Fitting a minibinder to an exposed helix of a YorD domain protein

An exposed helix poses an awkward chemical problem. Its leucines and alanines lie among glutamines, threonines and charged groups, so a partner must cover nonpolar surface without stranding polar atoms away from water. Our example is a bacteriophage SP-beta YorD domain-containing protein from Paenibacillus, and its partner is a 73-residue minibinder with two helices joined by a loop.

The target sequence is: MYKHYIRVDTEGNVIRAFSDAFEQPEPGDLLVTEDGGRHFNLDLWYNGVIPRWHVEGDDLVERTDVELAALWEQYQADHAPQLTEVETLQLALADTYEQLLTAQGDATSAQVALADLYELTLTLQADMVALKGGVS

The starting binder sequence is: SESEERERRRRSLMREIRIAIARILLLIAYLKGQYREARRRGDHREAQEIAGMIDAALDLLEINQRMLEELMQ

All structures here are computed, and each change is judged from a model's assessment of the interface, with nothing measured. Every mutant is made from the working design, the best binder so far, and compared with it. Substitutions always refer to the binder.

The first mutant combines M53T and M67Y on the second helix. Met53 lies against target Ala110, Gln111 and Leu114, and Met67 against target Leu124, Gln125 and Met128. The pair is predicted to be harmful. The mutant cannot be placed reliably on the target, so we can only infer that short threonine or rigid tyrosine is a poor stand-in for flexible methionine.

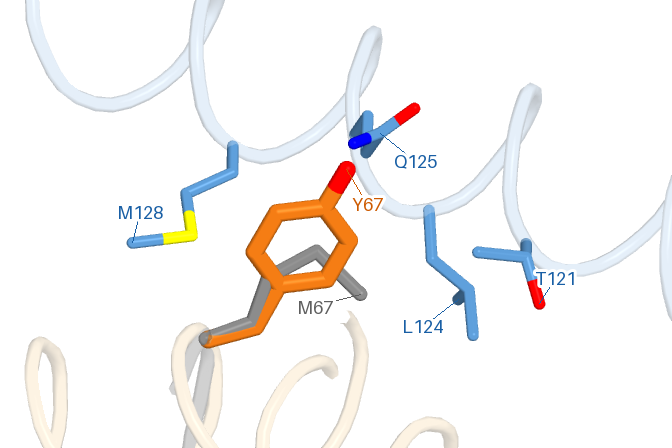
M67Y is overlaid on the earlier pose near target Thr121, Leu124, Gln125 and Met128, with the old side chain gray, the new one orange and target residues blue. These views use one predicted model apiece and draw its polar contacts as dashes; the text counts only contacts that most of the models share.

On the first helix, L13H replaces a leucine touching target Asp127 and Met128, while R23E replaces an arginine resting on target Leu117. These substitutions are expected to hurt badly, and no dependable pose emerges. Histidine is more polar than leucine and glutamate has a shorter hydrocarbon stem than arginine, so either may cover nonpolar surface less well.

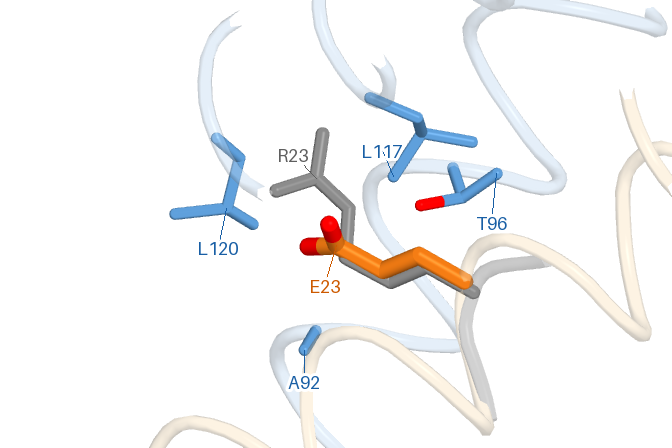
R23E is overlaid on the earlier pose, with target Ala92, Thr96, Leu117 and Leu120.

M67V, made alone, changes the methionine that spans target Leu124, Gln125 and Met128. It is predicted to be harmful. Valine retains the latter two contacts but falls short of Leu124, and binder Ile63 loses touch with target Gln125. Reach appears to matter at position 67, beyond simply being hydrophobic.

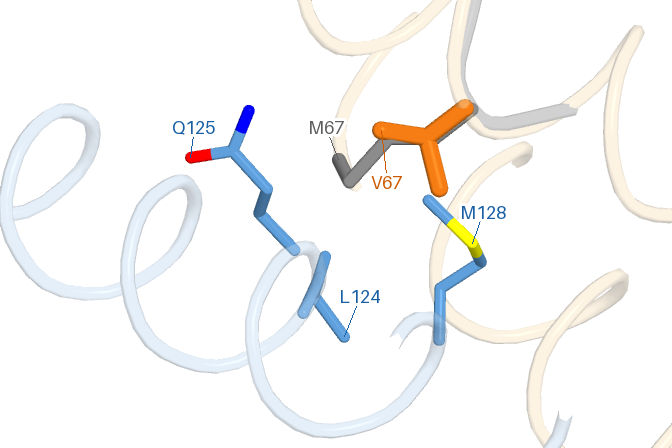
M67V is shown near target Leu124, Gln125 and Met128, with the old binder overlaid on the new pose.

Now consider L27F with N64F. Leu27 sits against target Ala113, Leu114 and Leu117, and Asn64 forms a hydrogen bond to target Thr121. The prediction is that this is very harmful, and it offers no trustworthy placement. Phenylalanine cannot supply the hydrogen bond, a plausible cost, although this mutant cannot separate the effects of the two rings.

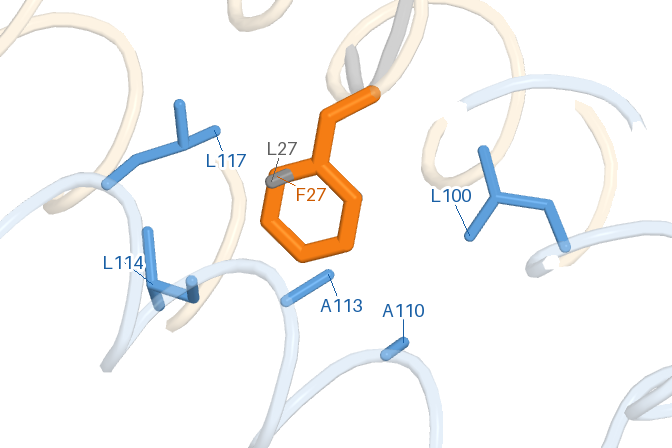
L27F is overlaid on the earlier pose, with target Ala110, Ala113, Leu114 and Leu117.

L13H and M67S alter two residues that meet target Met128 from different binder helices. Together they are expected to hurt greatly. The bound arrangement is uncertain, but both replacements are more polar, and they probably strip hydrophobic cover from this end of the target helix.

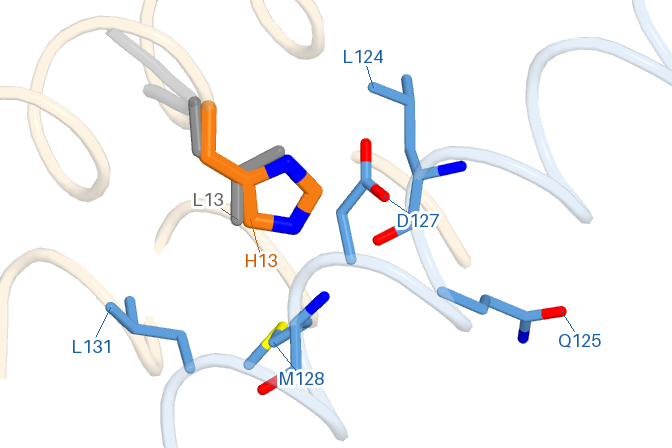
L13H is overlaid on the earlier pose near target Leu124, Asp127, Met128 and Leu131.

The next mutant carries E16R and D43F. Glu16 touches target Leu124 and lies near the like charge of target Asp127, while Asp43, in the binder's loop, has no consistent partner. This combination is predicted to be helpful and becomes the working design. Binder Arg16 keeps the leucine contact and forms a salt bridge with Asp127. Phe43 settles against target Thr96, Gln99, Leu100 and Ala103, and binder Glu46 also reaches Leu100. Better charge pairing and a longer interface could each contribute.

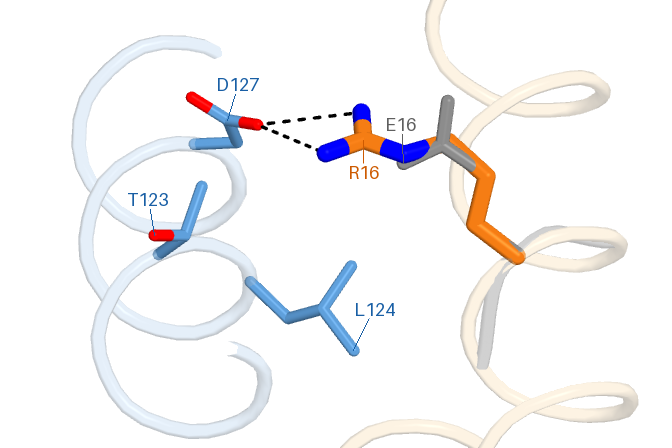
E16R is shown near target Thr123, Leu124 and Asp127, with the old binder overlaid on the new pose.

L13R changes the leucine beside target Asp127 and Met128, and R41A shortens an arginine that touches target Gln99. The mutant is expected to hurt the interface severely, and its position on the target is unresolved. Every mutant that replaces Leu13 fares much worse, suggesting a need for a nonpolar side chain even next to an aspartate. Each also carries a second substitution, so this remains an inference.

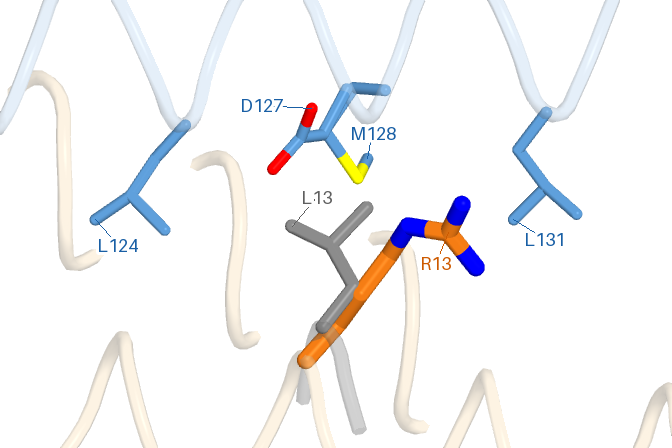
L13R is shown with target Leu124, Asp127, Met128 and Leu131.

I50F changes a single residue on the second helix, an isoleucine with no regular contact with the target. It is expected to help, and it joins the working design. The ring reaches target Asp106 and Ala107. Binder Glu46 also gains target Gln104, though binder Asp55 leaves target Phe22. Here the credit belongs to one substitution, and the likely reason is that a small target alanine leaves a gap that a larger side chain can fill.

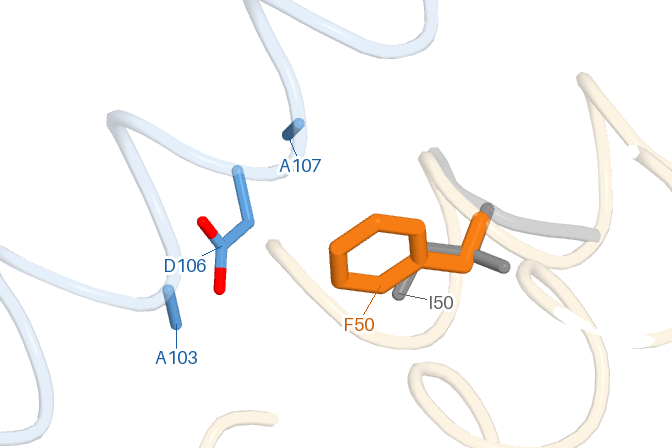
I50F is shown with target Ala103, Asp106 and Ala107.

R16E replaces the arginine paired with target Asp127, and A51R replaces an alanine against target Phe22. The pair is predicted to be harmless, though without a gain it is not kept. Glu16 still touches target Leu124 but again faces a like charge, and Arg51 maintains the Phe22 contact. Unless Arg51 compensates, the salt bridge seems to matter little, which points indirectly to Phe43 as the source of the earlier improvement.

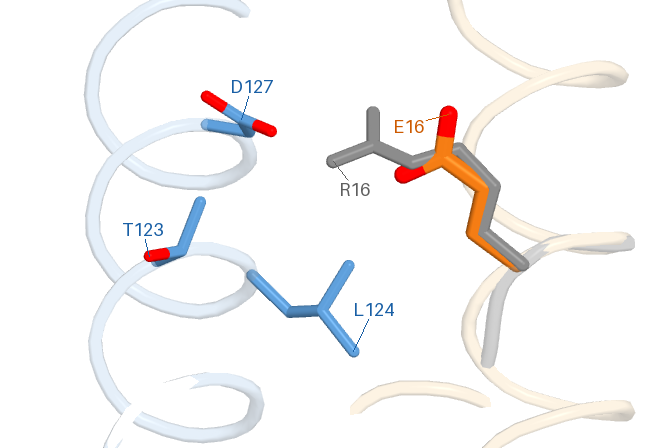
R16E is shown with target Thr123, Leu124 and Asp127.

A57G removes a methyl group that only grazes target Leu114. It is expected neither to help nor to hurt, and the working design keeps alanine. Glycine is similarly at the edge of contact, so presumably there is little packing to lose.

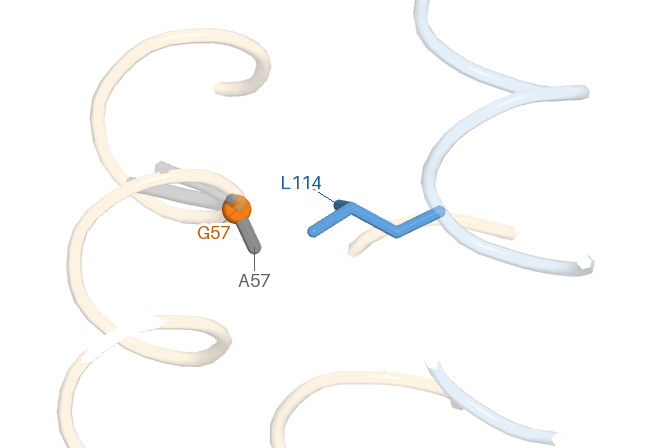
A57G is shown with target Leu114.

R39Q and E49R both alter charge. Binder Arg39 forms a salt bridge with target Glu23 while lying close to the target's own Arg16, and binder Glu49 just brushes target Ala107. The changes are predicted to be harmless and are not carried forward. Gln39 has no lasting contact, whereas Arg49 lies against Ala107 and hydrogen bonds to target Gln111. Losing an attraction and a repulsion together may balance out, and an exposed hydrogen bond often gains little over one made with water.

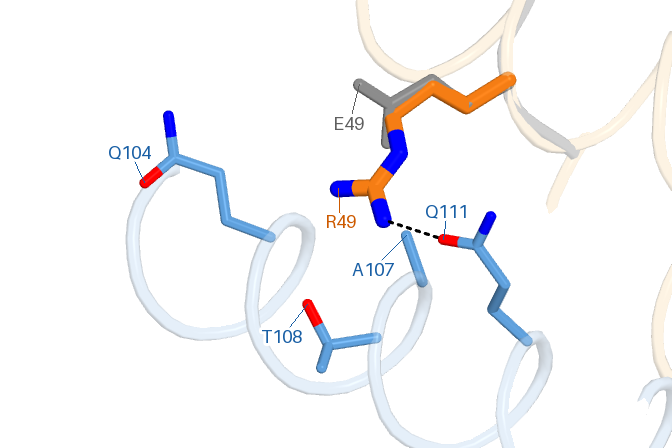
E49R is shown with target Gln104, Ala107, Thr108 and Gln111.

Next come F50Y and M53K. Phe50 covers target Asp106 and Ala107, and Met53 now spans target Ala107, Ala110, Gln111 and Leu114. This pairing is expected to hurt. Tyr50 hydrogen bonds to the backbone of Ala107 but leaves Asp106, Lys53 loses Ala107, and binder Glu46 loses packing against target Leu100 and Gln104. Putting a hydroxyl and a charge against a largely nonpolar patch may cost more than the hydrogen bond returns.

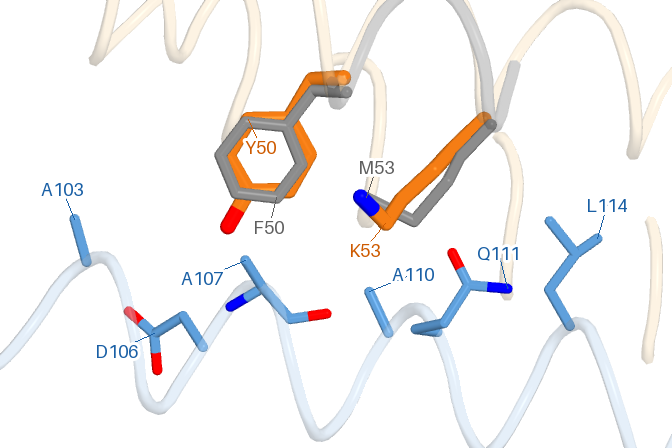
M53K and F50Y are shown with target Asp106, Ala107, Ala110, Gln111 and Leu114.

L31M and A57L replace residues that scarcely reach target Ala110 and Leu114, respectively. The result is predicted to be harmful. Both new side chains make fuller contact, but binder Leu27 loses Leu114, and binder Lys32 and Tyr35 lose target Ala21 and Phe22. Added bulk, perhaps at position 57, seems to displace neighbors that already fit.

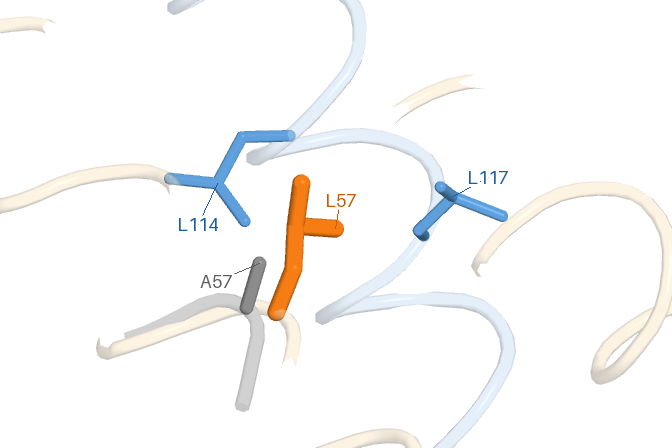
A57L is shown with target Leu114 and Leu117.

I17M and I63V change two isoleucines, the first against target Leu124 and the second against target Thr121 and Gln125. They are predicted to be harmless, and the working design stands. Met17 adds a contact with target Met128, while Val63 gives up Gln125. These positions may tolerate modest hydrophobic exchanges, or the gain and loss may cancel.

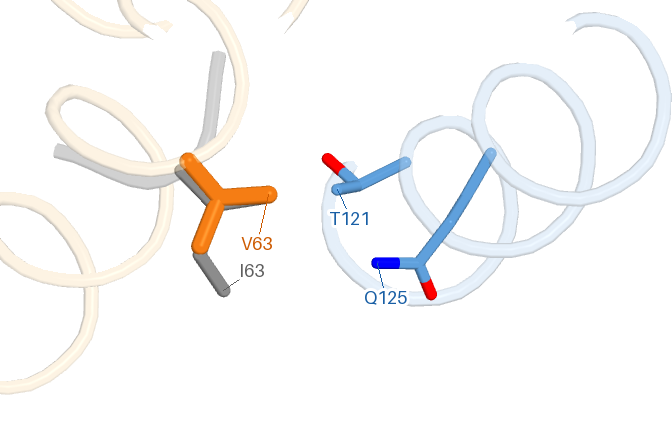
I63V is shown with target Thr121 and Gln125.

In the mutant with I24W and L71K, the original isoleucine rests on target Leu117 and the leucine on target Met128. These changes are predicted to be very harmful. Trp24 spreads across target Leu114, Leu117 and Tyr118 and hydrogen bonds to Thr121, but Lys71 disengages. Binder Lys32, Ala51 and Ala56 also lose their contacts with target Ala21, Phe22 and Leu114. The indole may wedge the partners apart, and lysine may leave Met128 less covered. One well-connected residue does not guarantee a better interface.

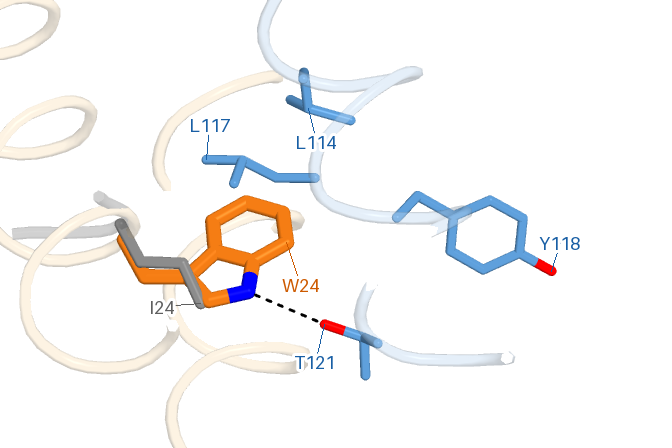
I24W is shown with target Leu114, Leu117, Tyr118 and Thr121.

I24L and L27F lie about a helical turn apart. Both old residues touch target Leu117, and Leu27 also meets target Ala113 and Leu114. The two are expected to help, and both enter the working design. Leu24 holds on to Leu117, while Phe27 preserves its predecessor's contacts and extends to target Ala110. The ring plausibly fills space over the alanines, though Leu24 may share the credit. The earlier setback with L27F therefore probably reflects N64F, or a need for leucine at position 24.

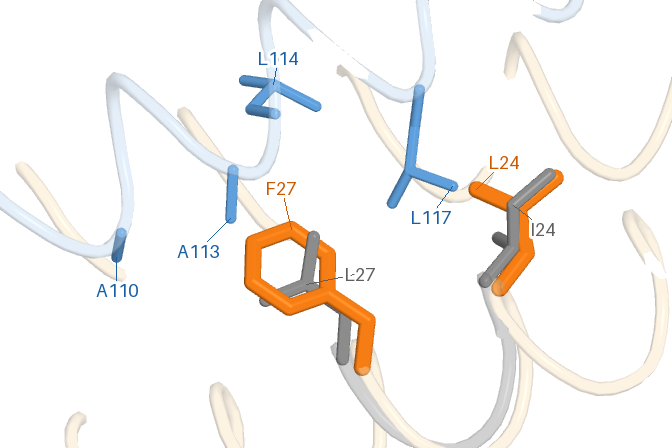
L27F and I24L are shown with target Ala110, Ala113, Leu114 and Leu117.

F43Y adds a hydroxyl to the ring lying on target Thr96, Gln99, Leu100 and Ala103, and L71N replaces the leucine on target Met128 with an amide. This is predicted to be harmful. Tyr43 gains a hydrogen bond to Gln99 but loses Thr96. Asn71 still touches Met128, although binder Glu70 no longer does, and binder Glu46 leaves Leu100. One or both ends of the interface apparently prefer nonpolar cover.

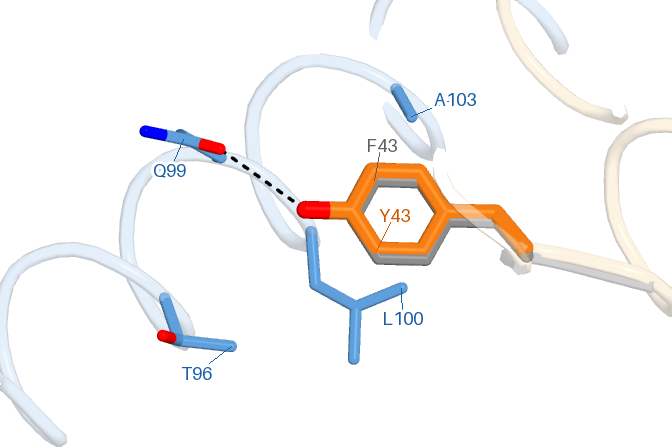
F43Y is shown with target Thr96, Gln99, Leu100 and Ala103.

E46W and N64L replace two polar residues. Glu46 lies along target Leu100, Ala103 and Gln104, hydrogen bonding to the glutamine, and Asn64 hydrogen bonds to target Thr121. The exchange is expected to hurt. Trp46 trades Leu100 for target Ala107 and Leu64 still touches Thr121, but both hydrogen bonds disappear and binder Leu24 leaves target Leu117. New polar contacts from binder Arg39 and Glu49 do not make up the difference. Both mutants lacking Asn64 fare worse, consistent with Thr121 needing a polar partner, though neither isolates that effect.

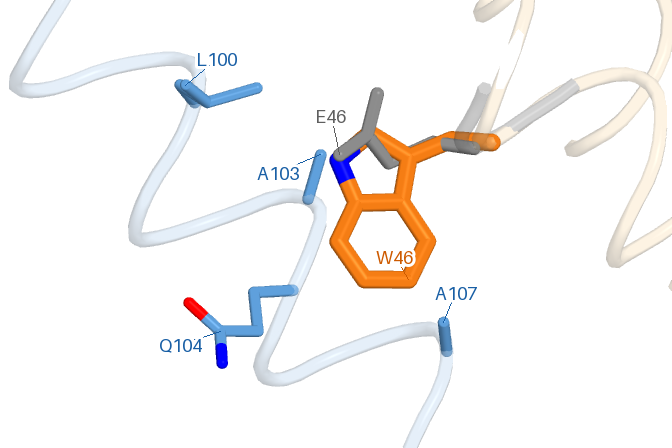
E46W is shown with target Leu100, Ala103, Gln104 and Ala107.

The best design overall carries E16R, I24L, L27F, D43F and I50F. It is predicted to be far better than the starting binder, and its interface is modelled with confidence.

Its sequence is: SESEERERRRRSLMRRIRIAIARLLLFIAYLKGQYREARRRGFHREAQEFAGMIDAALDLLEINQRMLEELMQ

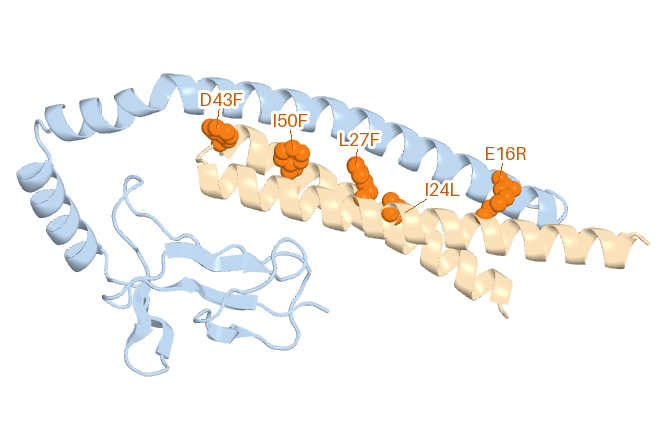
The whole final complex is shown with the target pale blue, the binder pale orange and the side chains that differ from the start as orange spheres.

The predictions favor a binder that lays a long hydrophobic strip along the target helix. Phenylalanines at binder positions 43, 50 and 27 cover the alanine-rich stretch from target Thr96 to Leu117, with the clearest evidence for Phe50 and with binder Met53 packed among them. Around target Leu124 and Met128, the favored binder residues are a long, flexible Met67 and nonpolar Leu13 and Leu71.

Polar groups are favored where they have partners, as binder Glu46 and Asn64 do in target Gln104 and Thr121. The final model also pairs binder Asp55, Asp59 and Glu62 with target Arg38, although no mutant tests these. Charge at binder positions 16, 39 and 49 seems to matter less. Bearing in mind that most substitutions come in pairs, the predictions argue against making the hydrophobic strip more polar, shortening Met67, trading the hydrogen bonds of Glu46 and Asn64 for hydrophobic bulk, and crowding positions 24 and 57, where the target already presents large leucines.